An exposed leucine, set between a serine and an aspartate near the start of a helix, is the landmark of this site on an acyl carrier protein from Rhodospirillales. Hydrophobic side chains continue along the helix, bordered by acidic ones.

The target sequence, which may be one domain of the protein, is: MVQKTKAAETPELSQEDIQKIKKIIIERVWVDENEIIPEASLKDDLDFDSLDFIELIMVLEKDFRIHIDNEEMEDIQTVADLYEAVSIRLAQK

The starting design, an 84-residue minibinder, is: SRSEEAARRAEETADELESLYVAAMRDPSPEVVEELIETAGEYAVLFDELAAVSTGEPEEIEILRFAAKLLVRVSEALEELAAQ

This is the structural model for those sequences.
């Protein structure tokens, strides 16, 4: 017998997707991958300015084929917030 | 002071220019592109004004660095949009 039911409403990002996001972050700012931990503040810990953040969101939207509206962008402060926003939008595609 | 006022004006225009930059990159139109160009021109003037009156305070230097960065990115975006 084969069970194929998957019960997940908002799955966590795959390791592949997490690595893709980390690569995009490293391309925008001068940080080591080990600094990109869920609790890290994009602005305060990873030194994003507003333009870095805007461009990060636009690249993520293109690469993942999702949309993150302005209200959602205001709620993204940490790496964990970023992962959650992407995960939610991927689940809704 | 004169430098503080110039810095405030530059930061306000930066916010507007960033909004236009996002709009143009997400869904360009001739109207958005024209407004992007016009606002970038205004921002370049404010950059020059702040640079002329700056007293070298770290906050003013950071505003000037950001302005230079944003103006470059807007210029690059306009070149890409024109090539399409």
């Amino acid at each position: 017998m084969v069970q194929k039911t998957k019960a997940a409403e908002t799955p966590e990002l795959s390791q592949e997707d997490i690595q893709k996001i980390k690569k995009i972050i490293i391309e925008r700012v001068w940080v080591d991958e080990n600094e990109i931990i869920p609790e890290a503040s994009l602005k305060d810990d990873l030194d994003f300015d507003s333009l870095d953040f805007i461009e990060l969101i636009m690249v993520l939207e293109k690469d993942f084929r999702i949309h993150i509206d302005n209200e959602e962008m205001e709620d993204i402060q940490t790496v964990a917030d970023l992962y959650e926003a992407v995960s939610i939008r991927l689940a809704q595609k | 002071s004169r430098s503080e006022e110039a810095a405030r004006r530059a930061e306000e225009t930066a916010d507007e220019l960033e909004s236009l930059y996002v709009a143009a990159m997400r869904d360009p139109s001739p109207e958005v592109v024209e407004e992007l160009i016009e606002t970038a021109g205004e921002y370049a003037v404010l950059f020059d004004e702040l640079a002329a009156v700056s007293t070298g305070e770290p906050e003013e230097i950071e505003i000037l660095r950001f302005a230079a960065k944003l103006l470059v990115r807007v210029s690059e975006a306009l070149e890409e949009l024109a090539a399409q």

The binder meets the target with its first and third helices. All structures and effects on binding are estimates from computational prediction, and none has been measured. Each mutant is built from and compared with the current lead, initially the starting design. Mutations are always in the binder.

The first mutant changes Val72 to Gly, at a third-helix position with no stable target contact. Predicted binding holds steady, and the lead is unchanged. Glycine makes no contact either, so the valine side chain appears dispensable to the interface.

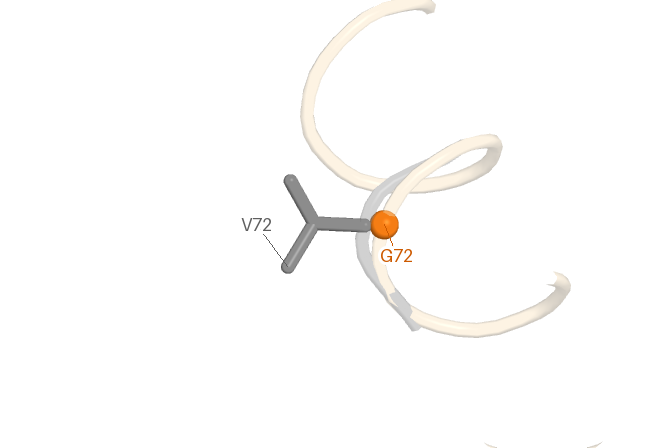
Val72 to Gly, with no target residue near enough to draw; close-ups show the old side chain in gray, the new one in orange and target residues in blue. The close-ups each come from a single predicted structure, whose polar contacts are dashed; only those that persist from model to model count as bonds in the text.

The next mutant combines Val22 to Leu with Leu70 to Ala. The original residues lie against the target's Ile54 and Leu51, respectively. The mutant is predicted to rank alongside the current lead, and neither mutation is kept. Leu22 extends to the target's Met58 and Met73 as well as Ile54, while Ala70 only grazes Leu51. A gain in hydrophobic contact may offset a loss.

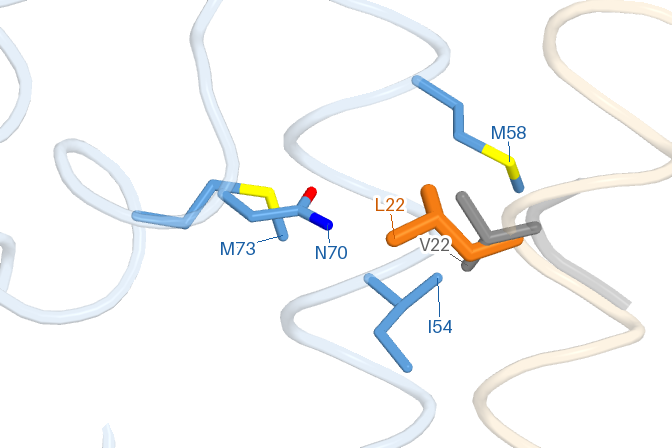
Val22 to Leu, with target Ile54, Met58, Asn70 and Met73.

Tyr21 to Ala removes a ring that lies across the target's Leu51, Glu55 and Met58 and hydrogen-bonds to Glu55. The mutation is predicted to impair binding severely and is dropped. No reliable binding arrangement emerges, plausibly because a methyl group can neither cover the hydrophobic surface nor supply the hydrogen bond.

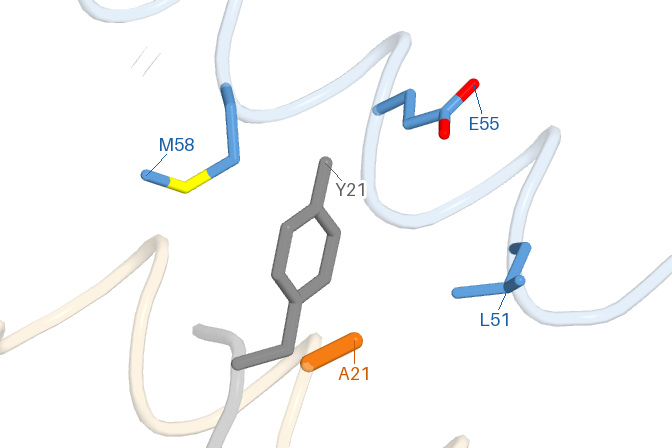
Tyr21 to Ala, with target Leu51, Glu55 and Met58.

Met25 to Phe is tested with Arg73 to Ser. Met25 touches the target's Met58, while Arg73 touches Leu51, forms a salt bridge with Glu55 and sits near the like-charged target Arg28. Modelled binding improves, and this mutant becomes the current lead. Phe25 contacts both Met58 and Lys62, Ser73 hydrogen-bonds to Glu55, and the binder's Arg65 gains a salt bridge with the target's Asp49. Broader packing and relief of charge repulsion may both contribute, but this pairing cannot separate them.

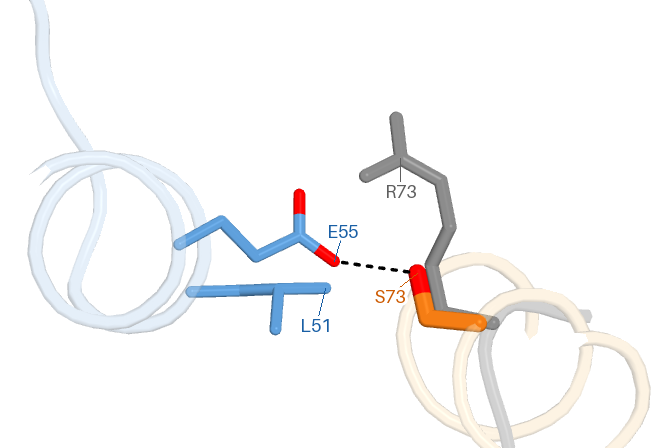
Arg73 to Ser, with target Leu51 and Glu55.

Phe25 to Met and Ser73 to Glu alter the same positions, which now contact the target's Met58 and Lys62 and its Glu55, respectively. The predicted rank falls far below the current lead, so both are discarded. The binder cannot be placed with confidence. Because the starting design accommodates Met25, repulsion between the new glutamate and Glu55 is a reasonable suspect, although it is not tested alone.

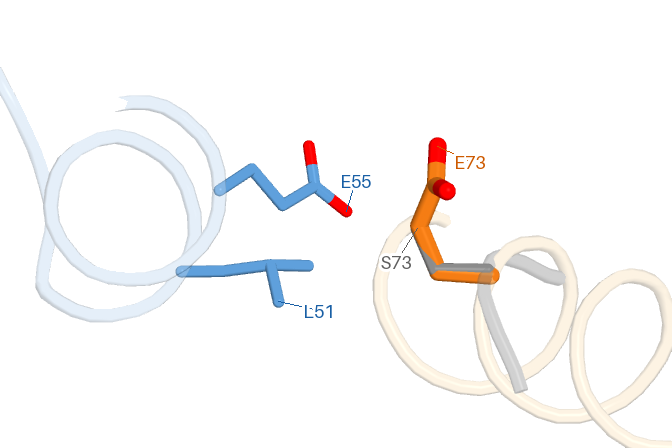
Ser73 to Glu, with target Leu51 and Glu55.

Glu18 to Asp shortens a residue that hydrogen-bonds to the target's Ser50 and rests against Ile54. This is expected to weaken binding greatly, and glutamate stays. Aspartate preserves both interactions, so the contacts do not explain the loss.

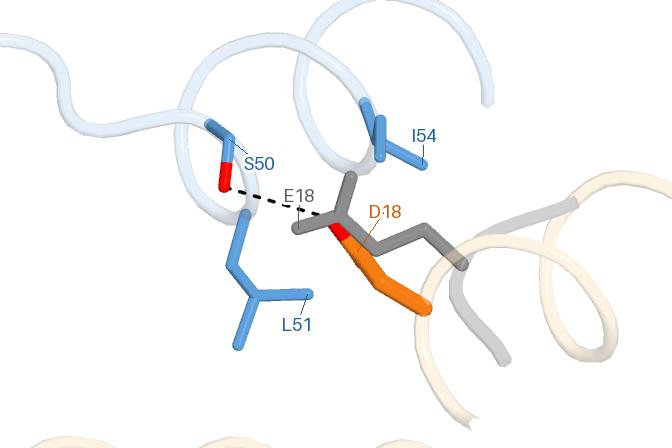
Glu18 to Asp, with target Ser50, Leu51 and Ile54.

Tyr21 to His and Phe25 to Met replace the rings that together cover the target's Leu51, Glu55, Met58 and Lys62. Predicted binding deteriorates sharply, and the lead stands. The complex has no well-defined arrangement. Histidine is smaller and more polar than tyrosine and may fail to bridge the same surface, with the loss of Phe25 possibly adding to the damage.

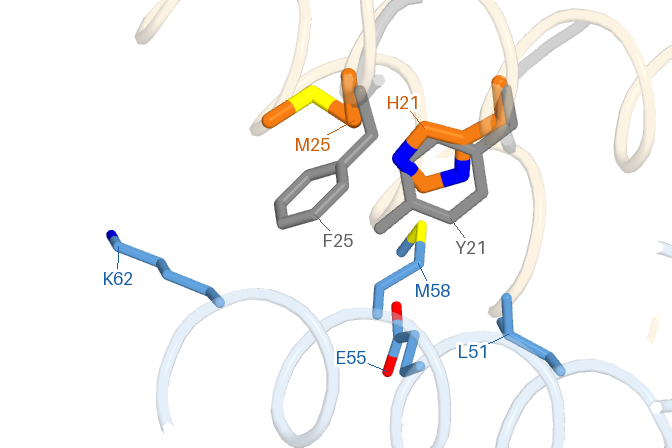
Tyr21 to His and Phe25 to Met, overlaid on the earlier design's pose, with target Leu51, Glu55, Met58 and Lys62.

Arg26 to Gln changes a residue that forms a salt bridge with the target's Glu61, leans on His67, and hydrogen-bonds to Asn70 and the backbone of Ile68. The mutant ranks far below the current lead as a predicted binder and is set aside. Its position on the target becomes uncertain. Glutamine can donate hydrogen bonds, but presumably lacks the reach and charge to engage this polar cluster.

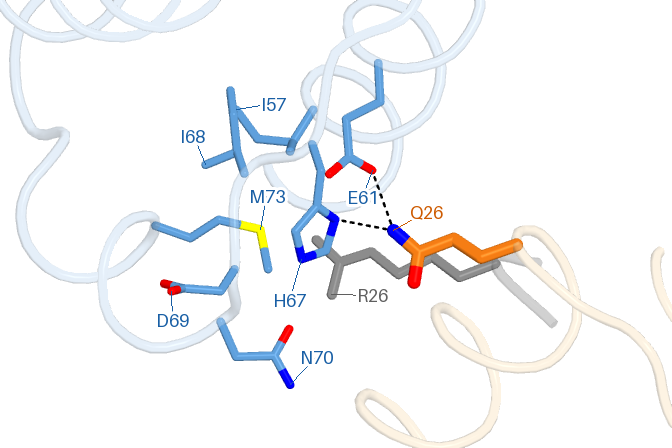
Arg26 to Gln, with target Ile57, Glu61, His67, Ile68, Asp69, Asn70 and Met73.

Lys69 to Arg retains the positive charge of a residue that pairs with the target's Asp49 and Asp52 and runs alongside Leu51. The mutation is predicted to impair binding, and lysine is kept. Arginine makes the same contacts, but the binder's Arg65 loses its salt bridge to Asp49, and Phe25 loses touch with the target's Lys62. The bulkier charged group may disturb the surrounding fit.

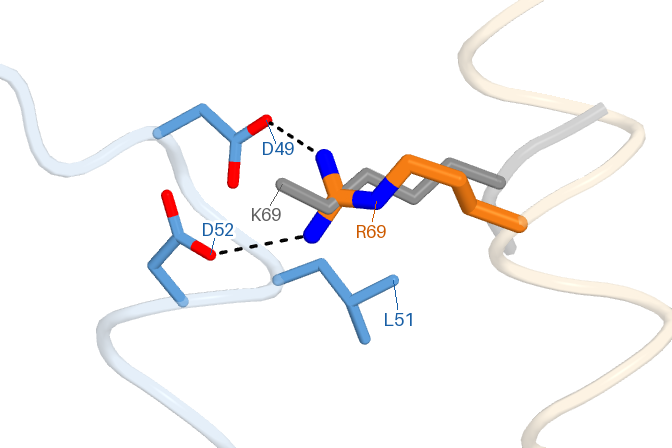
Lys69 to Arg, with target Asp49, Leu51 and Asp52.

Phe66 to Tyr adds a hydroxyl to a ring lying against the target's Asp49 and Leu51. Computed binding improves, making this the current lead. Tyr66 keeps those contacts, touches Ser50 and hydrogen-bonds to the backbone of Leu51, while the binder's Glu18 gives up its hydrogen bond to Ser50. Backbone groups near the start of a helix often lack partners, which may explain why a hydroxyl suits this spot.

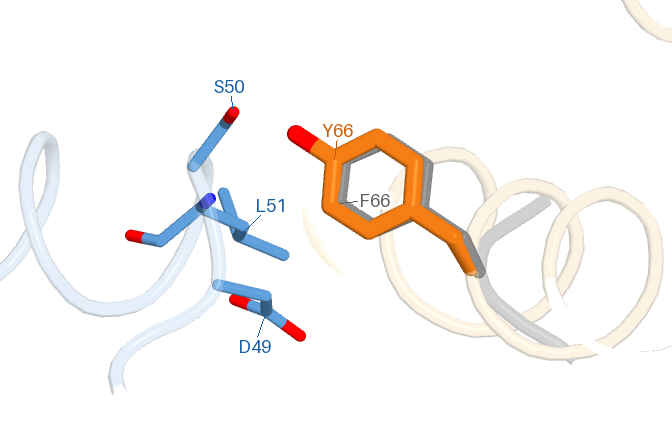
Phe66 to Tyr, with target Asp49, Ser50 and Leu51.

Thr13 to Val is combined with Val22 to Leu. Thr13 has no lasting target contact, and Val22 touches the target's Ile54. The mutant is predicted to rank above the current lead and replaces it, carrying both mutations forward. Leu22 spans the target's Ile54 and Met73, while Val13 remains off the interface. The added hydrophobic contact is a plausible cause, though an indirect effect of Val13 cannot be excluded.

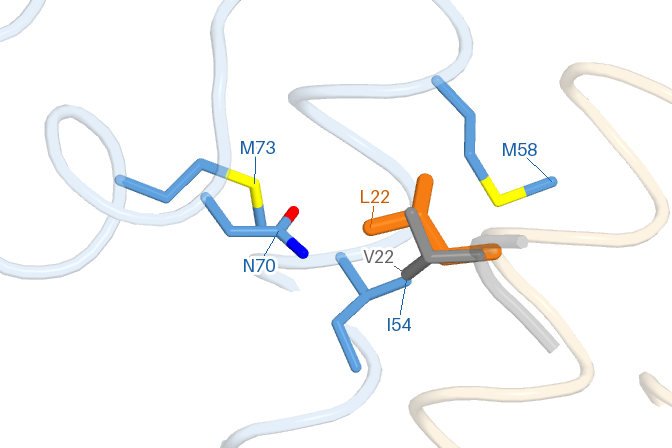
Val22 to Leu, with target Ile54, Met58, Asn70 and Met73.

Glu18 to His and Leu70 to Phe place rings at positions that touch the target's Ile54 and Leu51, respectively. The pair is expected to impair binding badly and is not adopted. No dependable model of the complex results. Either ring could crowd this end of the target helix, and their effects cannot be told apart.

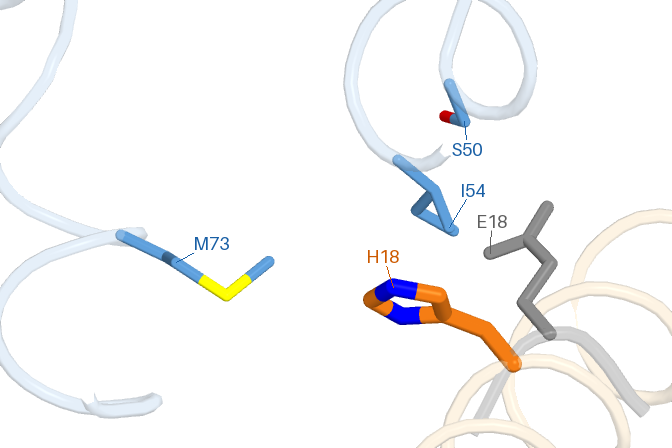
Glu18 to His, overlaid on the earlier design's pose, with target Ser50, Ile54 and Met73.

Arg26 to Ala and Arg65 to Phe remove the arginine that engages the target's Glu61, His67, Ile68 and Asn70 and the one paired with its Asp49. Modelled binding deteriorates greatly, and both arginines stay. Neither replacement holds a contact, and the binder shifts on the target. Losing charged anchors on both sides of the site probably accounts for this, in keeping with the effect of glutamine at position 26.

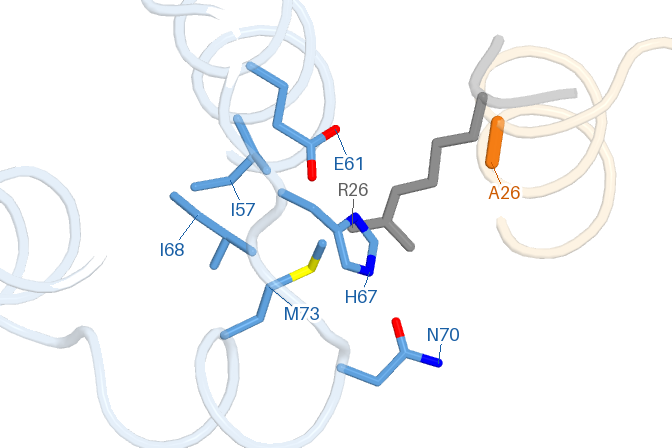
Arg26 to Ala, with target Ile57, Glu61, His67, Ile68, Asn70 and Met73.

Glu18 to Ile accompanies Lys69 to Phe. The glutamate touches the target's Ile54, and the lysine contacts Leu51 and bridges Asp49 and Asp52. The mutant's predicted rank is far below the current lead, which is retained. Its docking is unresolved. Phenylalanine cannot complement the aspartates, but the change at position 18 may also contribute.

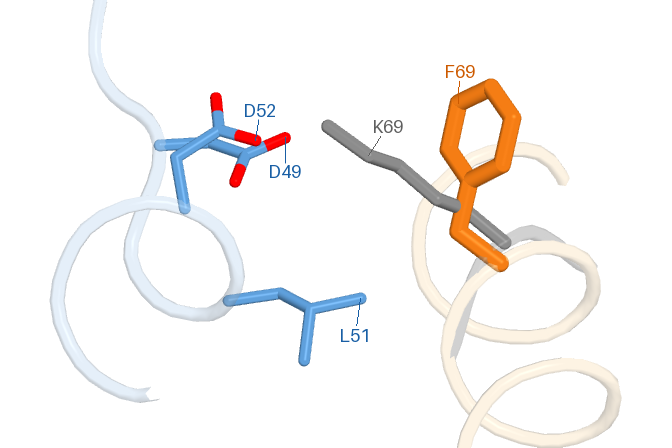
Lys69 to Phe, overlaid on the earlier design's pose, with target Asp49, Leu51 and Asp52.

Leu70 to Lys puts a charge in place of a hydrophobic contact with the target's Leu51. This is predicted to cause a large loss of binding, and leucine remains. No convincing placement is found. Since alanine is tolerated here alongside Leu22, the likely problem is burying a charge against Leu51, more than losing the leucine.

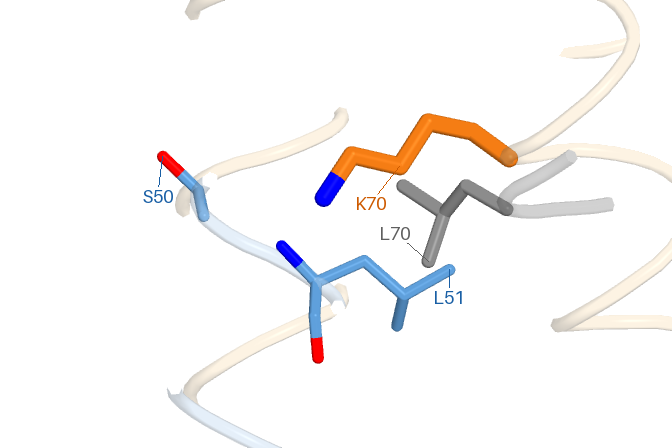
Leu70 to Lys, overlaid on the earlier design's pose, with target Ser50 and Leu51.

Tyr21 to Gln is paired with Lys69 to Arg. The tyrosine contacts the target's Leu51, Glu55 and Met58, and the lysine its Asp49, Leu51 and Asp52. Computed binding deteriorates severely, and neither mutation is kept. The binder finds no trustworthy orientation. Arg69 alone caused a smaller loss in an earlier lead, suggesting that removing the tyrosine ring adds substantially to the penalty.

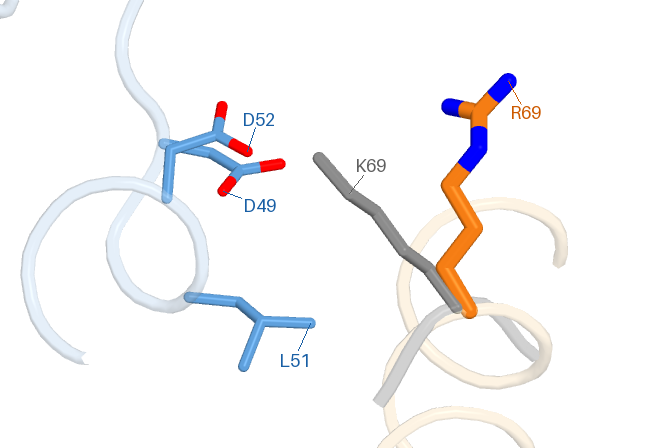
Lys69 to Arg, overlaid on the earlier design's pose, with target Asp49, Leu51 and Asp52.

Glu18 to Met and Leu22 to Ile change residues that share the target's Ile54, with Leu22 also reaching its Met73. The mutant is predicted to rank far below the current lead and is discarded. Met18 now touches Leu51 instead of Ile54, and Ile22 keeps Ile54 but trades Met73 for Met58. The binder's Tyr66 loses its backbone hydrogen bond, and Ser73 loses a contact with Leu51. The altered packing may unsettle the third helix, though neither mutation can be singled out.

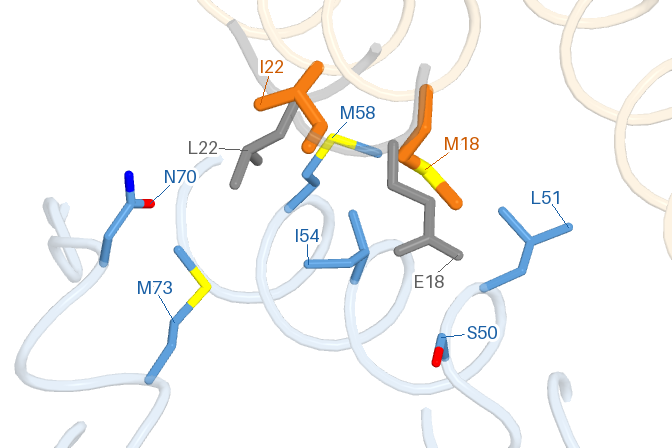
Leu22 to Ile and Glu18 to Met, with target Ser50, Leu51, Ile54, Met58, Asn70 and Met73.

Phe25 to Leu substitutes a smaller hydrophobic residue for the ring on the target's Met58 and Lys62. It is expected to impair binding, and phenylalanine stays. Leu25 reaches only Met58, the binder's Tyr21 moves from Met58 to Ile54, and Arg26 picks up Met58. The ring's broader coverage appears to matter more than hydrophobicity alone.

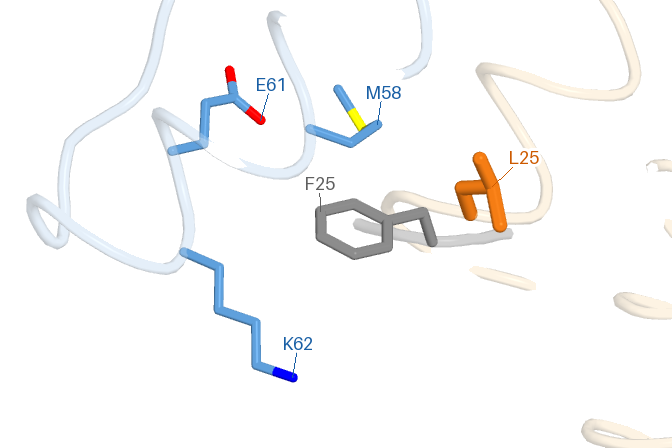
Phe25 to Leu, with target Met58, Glu61 and Lys62.

The best design overall carries Thr13 to Val, Val22 to Leu, Met25 to Phe, Phe66 to Tyr and Arg73 to Ser. It ranks far above the starting design in predicted binding, and its interface is modelled with confidence.

Its sequence is: SRSEEAARRAEEVADELESLYLAAFRDPSPEVVEELIETAGEYAVLFDELAAVSTGEPEEIEILRYAAKLLVSVSEALEELAAQ

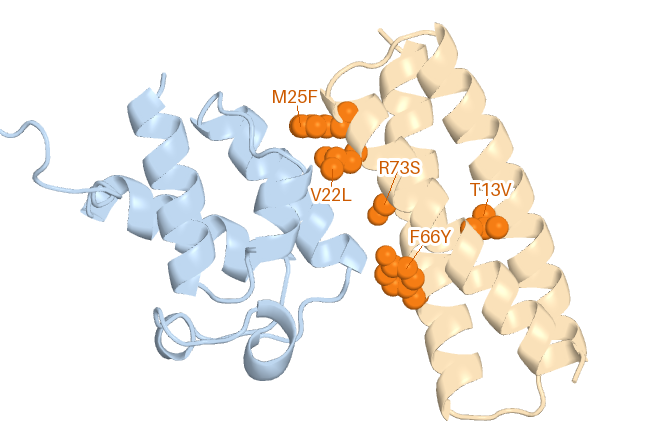
The final complex, with the target in pale blue, the binder in pale orange and side chains that differ from the start as orange spheres.

The predictions favor a binder that covers the target's Leu51, Ile54, Met58 and Met73 and meets the bordering acids with positive charges. On the binder's first helix, this means tyrosine at 21 for packing and a hydrogen bond to Glu55, phenylalanine at 25 to span Met58 and Lys62, and probably leucine at 22. Arginine at 26 engages Glu61 and the neighboring loop. Glutamate is preferred at 18 for reasons that remain unclear, and its other replacements besides aspartate were tested only in pairs.

On the third helix, the predictions favor surrounding the target's Leu51 with tyrosine at 66, which also bonds to its backbone, an aliphatic residue at 70 and lysine at 69. That lysine pairs with Asp49 and Asp52, supported at Asp49 by arginine at 65, while a small, neutral serine at 73 suits Glu55. They disfavor shrinking the rings at 21 and 25, removing the arginine at 26, shortening the glutamate at 18, swapping lysine for arginine at 69, placing lysine at 70 and, less certainly, setting an acid at 73 opposite Glu55.